# Designing a minibinder against a NO VEIN C-terminal domain protein

The target was a Protein NO VEIN C-terminal domain-containing protein from Micrococcaceae. Its site centered on exposed strands, bordered by loops and a helix.

Target sequence: MDTATRLAIENAAQDRLMRYYRERSWMVTDTRLNRPYDAVAVRGTEEIYLEAKGTQSAGRSVILTRNEVDHARRHPGQCRIGVWSGMRLIDGVVDSEAGTFRVIDLEPDDRDLRPRDYDWTIPAAPQ

The starting binder, 65 residues with two helices: QKEKLEKILKRLFLILEIIFFLEISVQEEAKKSGNFEELQKVNDFLSEINNIVKKMVERIIEKLQ

Co-folded model of the target and the binder:
């Protein structure tokens, strides 16, 4: 998948999630450039953190970084994830009518997580 | 000139940063005052401006390719 297609999918998923909450009376700000979460939404005294995931696949699973999992665990009940699966492009433009969009509480459970990679600390060289 | 376009880009990123802090300030004022209806309109307008500036940045970066 080329860079332009990836960005189009990511931006469309972000915009859709933000609109979802704005239509439900939340004040939403895009935080992707400034924070480790994709958006923050406020309604009354409630504040929630949003993650947007878009994919052309069926979306049976999504990739979460260690920081995203840790953040969700530090803020139980305050994190949401929007998953737009089955996304499709027509002439480089995301088709708003394709796929399925779900908004889910982001409460990662170790039983549903599978590790992907290891960070290996390089041992100090003997002197 | 390539140098002039790069200078414009730096200023556009400064504008994006200012818009972000304004949006955060509007959110904080809404939480404090409870004046949600009017401040939501302001926040939504700031978000629209942010999107326009982001598109301008993308177009200039593409032209510098």
């Amino acid at each position: 998948m080329d860079t332009a297609t990836r960005l189009a999918i990511e931006n469309a998923a972000q915009d859709r999630l933000m609109r979802y909450y704005r239509e439900r009376s939340w004040m939403v700000t895009d935080t992707r450039l400034n924070r480790p979460y994709d958006a923050v939404a406020v309604r009354g005294t409630e504040e929630i953190y949003l993650e947007a995931k878009g994919t052309q696949s069926a979306g049976r699973s999504v990739i979460l970084t260690r920081n995203e999992v840790d953040h969700a665990r530090r803020h139980p009940g305050q994190c949401r994830i929007g998953v737009w699966s089955g996304m499709r492009l027509i002439d480089g433009v995301v088709d708003s009518e394709a796929g399925t969009f779900r908004v889910i509480d982001l409460e990662p459970d170790d039983r549903d997580l599978r590790p992907r990679d290891y960070d290996w600390t390089i041992p100090a060289a003997p002197q | 000139q390539k140098e002039k376009l790069e200078k414009i880009l730096k200023r556009l990123f400064l504008i994006l940063e200012i818009i972000f802090f304004l949006e955060i300030s509007v959110q904080e004022e809404a939480k404090k005052s409870g004046n949600f209806e009017e401040l939501q309109k302001v926040n939504d307008f700031l978000s629209e401006i942010n999107n326009i500036v982001k598109k301008m940045v993308e177009r200039i970066i593409e032209k510098l390719q």

All structures and binding outcomes here were computed, and none was measured. Each trial was compared with the parent sequence, meaning the best design up to that point.

## The strand face and its borders

Trial 1 put methionine in place of the binder's Ile24 and arginine in place of Asn51. The modeled complex suggested that the pair tightened binding, and both were kept. On helix 1, isoleucine had only grazed target Val40, whereas methionine packed against Val40 and Thr29. Position 51, on helix 2, made no steady contact before or after. Methionine's flexible reach was a plausible explanation, although neither substitution was tested alone.

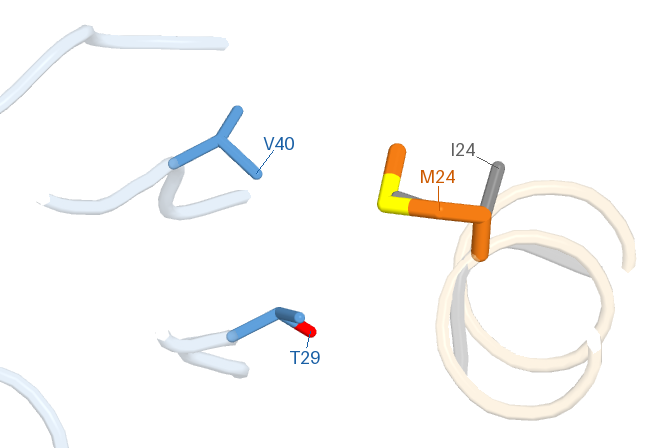
Methionine (new side chain, orange) in place of Ile24 (old side chain, gray), with target Thr29 and Val40 (blue). These views use one predicted model apiece and draw its polar contacts as dashes; the text counts only contacts that most of the models share.

In trial 2, tryptophan in place of Met24 was predicted to be unfavorable for binding. Methionine had rested on target Thr29 and Val40, but the variant could not be placed reliably. The rigid indole ring may have fitted that space poorly.

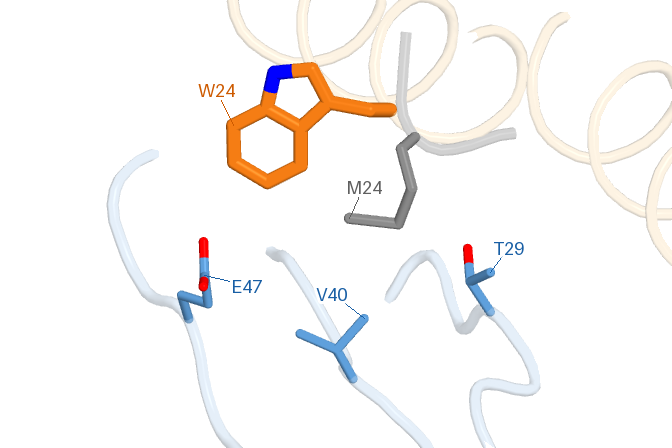
Tryptophan in place of Met24, with target Thr29, Val40 and Glu47.

The thing to know about trial 3, glutamine in place of Glu58, was that it left the predicted interaction about the same. The glutamate on helix 2 had only brushed target Leu7 and Asn11, and glutamine held no steady contact, so the charge probably mattered little. The parent sequence stayed.

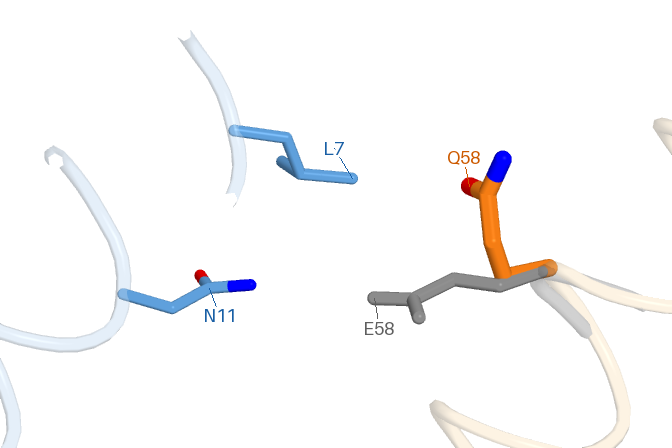
Glutamine in place of Glu58, with target Leu7 and Asn11.

Trial 4 combined phenylalanine in place of Gln27 with glutamate in place of Lys54. Modeling suggested much looser binding, with no dependable pose. Gln27, on helix 1, had hydrogen-bonded to target Thr29 and the backbone of Met27 and Val40, while packing on Met27 and Val42. Lys54, on helix 2, had formed a salt bridge with target Asp30. Phenylalanine cannot make those hydrogen bonds and glutamate could repel Asp30, so either might have been responsible.

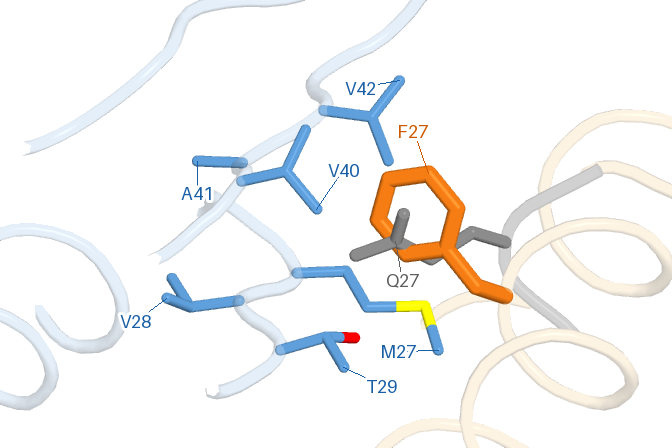
Phenylalanine in place of Gln27, with target Met27, Thr29, Val40 and Val42.

In trial 5, glutamate in place of Gln40 was computed to be unfavorable. The glutamine on helix 2 had lightly touched target Arg22, Trp26 and Met27, and the variant's placement was uncertain. Despite the nearby arginine, a charge may have been costly beside the nonpolar side chains.

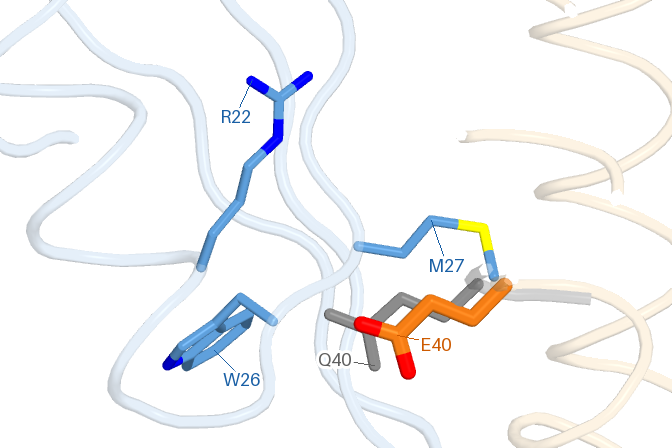
Glutamate in place of Gln40, with target Arg22, Trp26 and Met27.

Trial 6, phenylalanine in place of Gln40 and isoleucine in place of Glu62, strengthened the predicted interaction, and both were carried forward. Phe40 packed against target Ser25, Trp26 and Met27. Near the end of helix 2, Ile62 met target Ala4, where glutamate had made no steady contact. Elsewhere, binder Leu16 reached target Leu33, binder Arg51 paired with target Asp15, and binder Gln65 touched target Thr3. Burying more nonpolar surface probably helped, but the credit could not be divided.

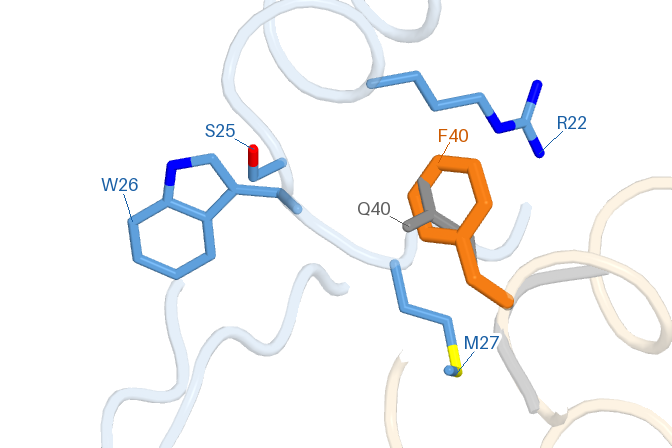
Phenylalanine in place of Gln40, with target Arg22, Ser25, Trp26 and Met27.

## Around target Met27 and Thr29

The models suggested that trial 7, arginine in place of Gln27, greatly loosened binding. No convincing pose emerged. Glutamine's amide both donates and accepts hydrogen bonds, whereas the longer arginine side chain only donates, which probably made it a poor match for the target's backbone and Thr29.

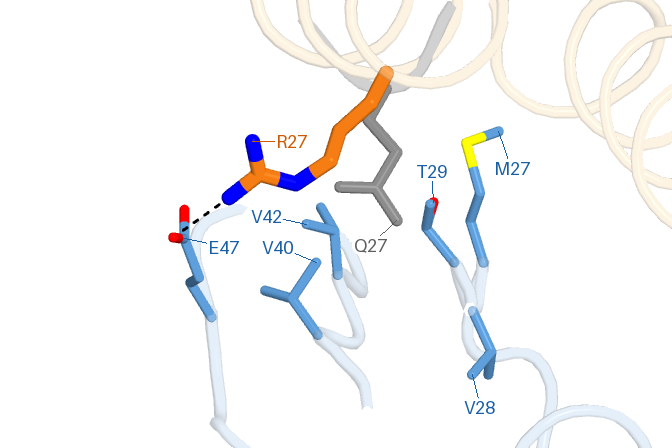
Arginine in place of Gln27, with target Met27, Thr29, Val40 and Val42.

In trial 8, leucine in place of Met24 together with isoleucine in place of Asn43 was predicted to be strongly unfavorable. Met24 had packed on target Thr29 and Val40, and Asn43, on helix 2, on target Met27. The variant had no reliable pose. Either branched side chain might have fitted badly.

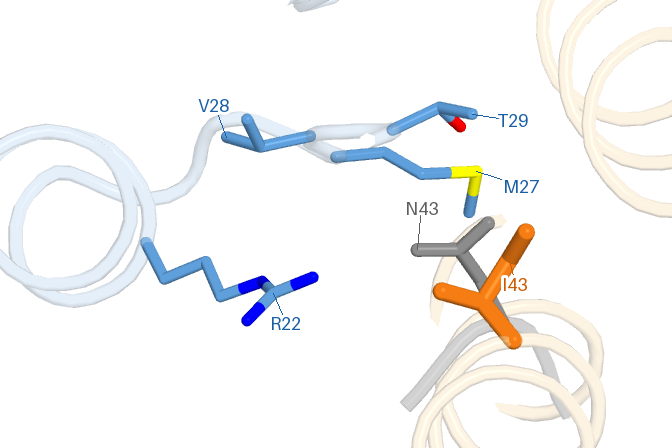
Isoleucine in place of Asn43, with target Arg22, Met27, Val28 and Thr29.

The point of note in trial 9, glutamine in place of Glu23, was that it strengthened the modeled interaction, so it joined the parent sequence. Both side chains packed against target Thr29 from helix 1, while binder Phe20 lost its contact with that threonine. The contacts did not explain the gain, though a neutral amide may be cheaper to bury than a carboxylate.

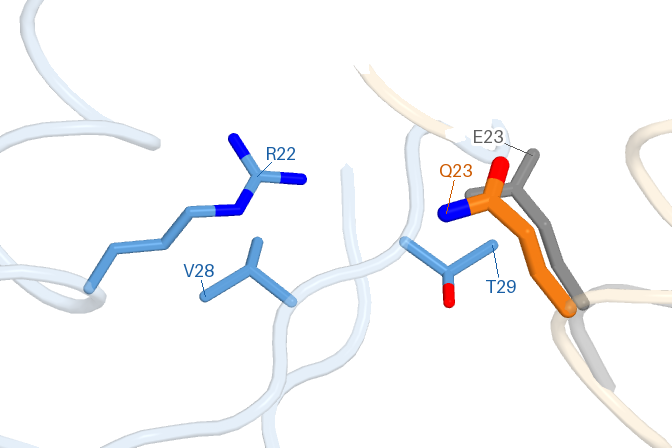
Glutamine in place of Glu23, with target Arg22, Val28 and Thr29.

Trial 10 put phenylalanine in place of Gln27 and tryptophan in place of Phe40, and the modeled complex indicated far looser binding. Phe27 spread across target Met27 to Thr29 and Val40 to Val42, but glutamine's hydrogen bonds were gone. Trp40 kept phenylalanine's partners, while binder Val26 and Phe36 lost some packing. Broader packing apparently could not replace polar bonds, although tryptophan may have shared the blame.

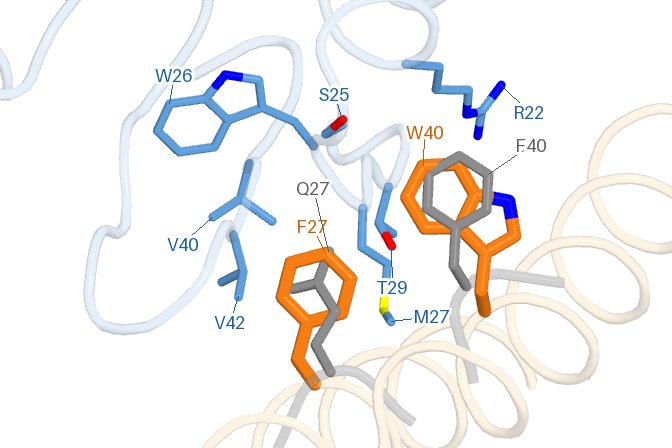
Phenylalanine in place of Gln27 and tryptophan in place of Phe40, with target Ser25, Trp26, Met27, Thr29, Val40 and Val42.

In trial 11, valine in place of Met24 was unfavorable by prediction. Methionine had reached target Val40, but valine touched nothing steadily. Like the original isoleucine, it was probably too short.

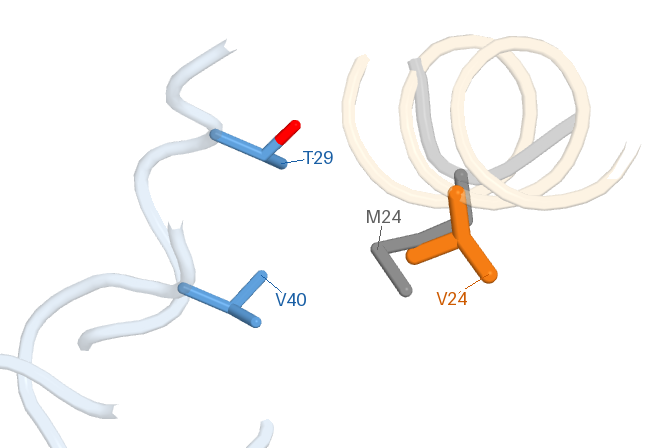
Valine in place of Met24, with target Thr29 and Val40.

Trial 12, threonine in place of Gln23, weakened the computed interaction. Threonine still packed on target Thr29, but binder Phe36 lost contact with target Met27. A short, branched residue, less suited to a helix, may have shifted the fit.

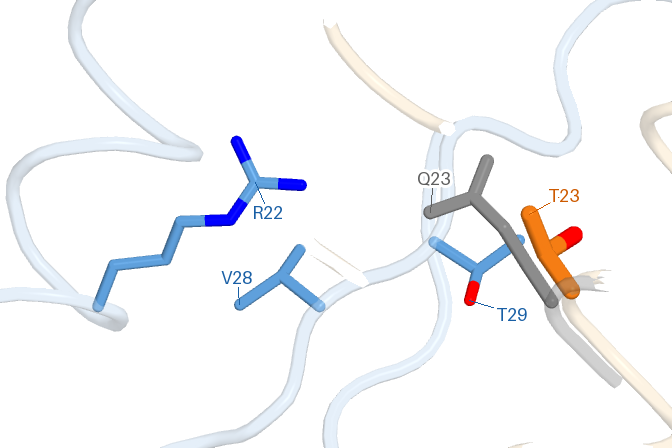
Threonine in place of Gln23, with target Arg22, Val28 and Thr29.

Trial 13 put arginine in place of Gln27 in the updated parent sequence, and modeling suggested much looser binding. The binder adopted a different pose, with Arg27 bonding to the backbone of target Arg32 and Arg35 to Tyr37, and pairing with Asp38. These contacts came at the expense of glutamine's bonds to target Met27 and Thr29, and seemed a poor exchange.

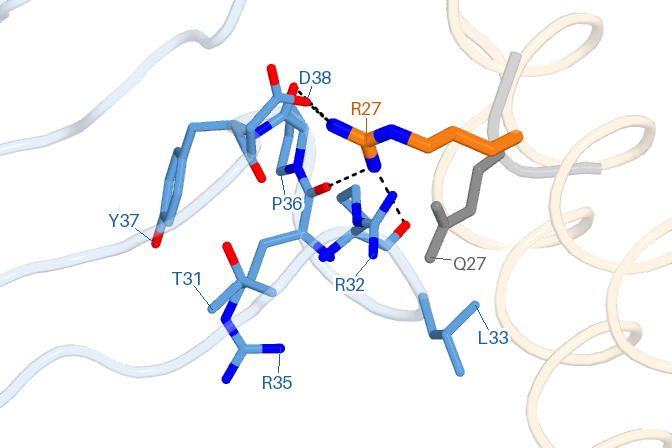
Arginine in place of Gln27, with the old binder laid onto the new pose, near target Arg32, Arg35, Pro36, Tyr37 and Asp38.

In trial 14, tyrosine in place of Asn43 was predicted to be highly unfavorable. Asparagine had packed on target Met27 and hydrogen-bonded to Thr29. Tyrosine kept these contacts and added packing and backbone bonds at Val28 and Thr29, so its own contacts did not explain the result. Binder Val26 lost target Met27 and binder Phe40 lost target Ser25, suggesting that the ring disturbed nearby packing.

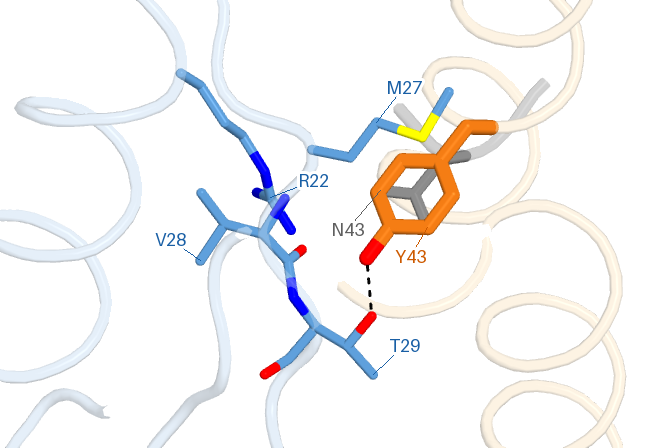
Tyrosine in place of Asn43, with target Arg22, Met27, Val28 and Thr29.

The thing to know about trial 15, threonine in place of Ala30, was that it left predicted binding roughly unchanged. Both residues packed on target Met27 from helix 1. Binder Lys54 gained packing while Met24, Phe36 and Phe40 lost some, with no evident net benefit. Alanine was retained.

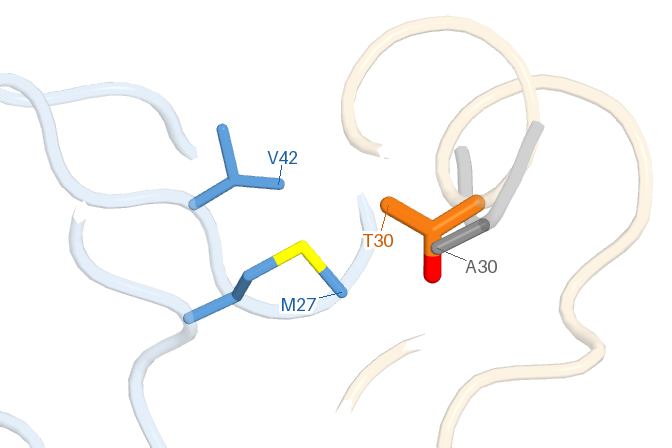
Threonine in place of Ala30, with target Met27 and Val42.

## The flanking charges and loops

The modeled complex suggested that trial 16, histidine in place of Asn50, tightened binding, and it was adopted. Asparagine had scarcely reached target Asp30 from helix 2, whereas the imidazole ring packed against it. Binder Lys54 lost its salt bridge to that aspartate, so the closer fit apparently outweighed the ion pair.

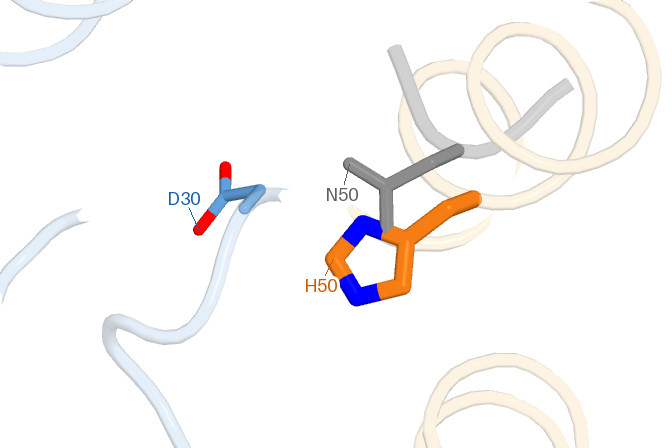
Histidine in place of Asn50, with target Asp30.

In trial 17, arginine in place of both Gln27 and Lys31 was computed to be very unfavorable. Both arginines formed salt bridges with target Glu47, as Lys31 had from helix 1. However, position 27 lost its hydrogen bonds, position 31 stopped packing on target Val42, and binder Met24, Ala30 and Phe36 lost contacts. Arg27 was the likelier cause, given its results alone.

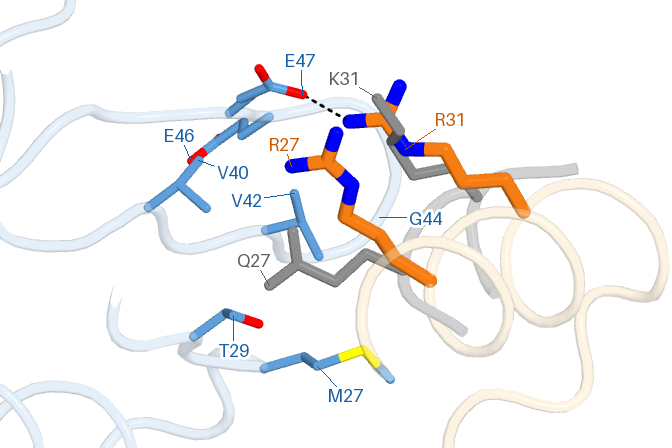
Arginine in place of Gln27 and Lys31, with target Met27, Thr29, Val40, Val42 and Glu47.

Trial 18, asparagine in place of Glu17, left the predicted interaction essentially alone and was not kept. Glutamate had grazed the target's loop residue Asn34 from helix 1, and asparagine hydrogen-bonded to it. That bond may have been offset by binder Met24 losing contact with target Thr29.

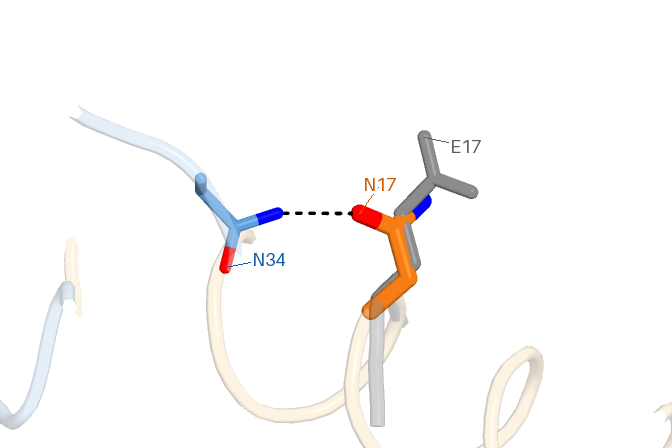
Asparagine in place of Glu17, with target Asn34.

Trial 19 paired histidine in place of Gln23 with tyrosine in place of Lys31, and the models pointed to far looser binding. Gln23 had packed on target Thr29, while Lys31 had lain across target Val42 and paired with Glu47. No trustworthy pose resulted. Losing that charge or accommodating either ring could have been the cause.

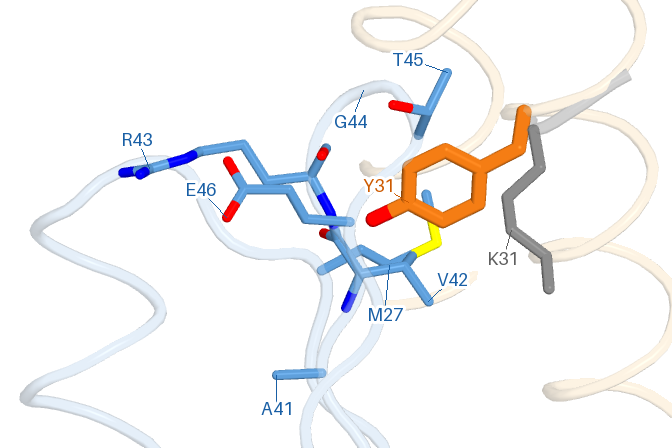
Tyrosine in place of Lys31, with the variant laid onto the earlier pose, near target Met27, Val42, Arg43 and Gly44.

## The whole interface

The best design came from trial 16 and carried Gln23, Met24, Phe40, His50, Arg51 and Ile62. Its interface was modeled with confidence, and its predicted binding was far better than that of the starting design.

Final sequence: QKEKLEKILKRLFLILEIIFFLQMSVQEEAKKSGNFEELFKVNDFLSEIHRIVKKMVERIIIKLQ

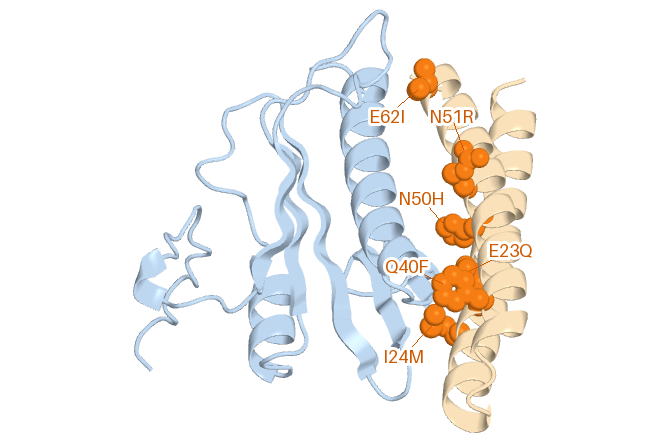
The final complex, with the target in pale blue, the binder in pale orange and side chains differing from the start as orange spheres.

The predictions favored a binder centered on target Met27, Thr29, Val40 and Val42. Binder position 27 called for glutamine, which hydrogen-bonded to the target's strands. Around it, the models preferred long, flexible methionine at 24, neutral glutamine at 23 and compact asparagine at 43. Histidine suited position 50, against target Asp30, and hydrophobic Phe40 and Ile62 were favored as a pair.

Other binder residues held their contacts without being tested alone: Phe20 and Phe36 packed on the target's loops and strands, while Lys31 and Asp44 formed salt bridges with target Glu47 and Arg22, respectively.

The predictions argued against arginine at binder position 27, tryptophan or valine at 24, threonine at 23, glutamate at 40 and tyrosine at 43. Phenylalanine at 27 also fared badly, though only in combinations. Extra contacts offered no predicted advantage when they displaced the central hydrogen bonds.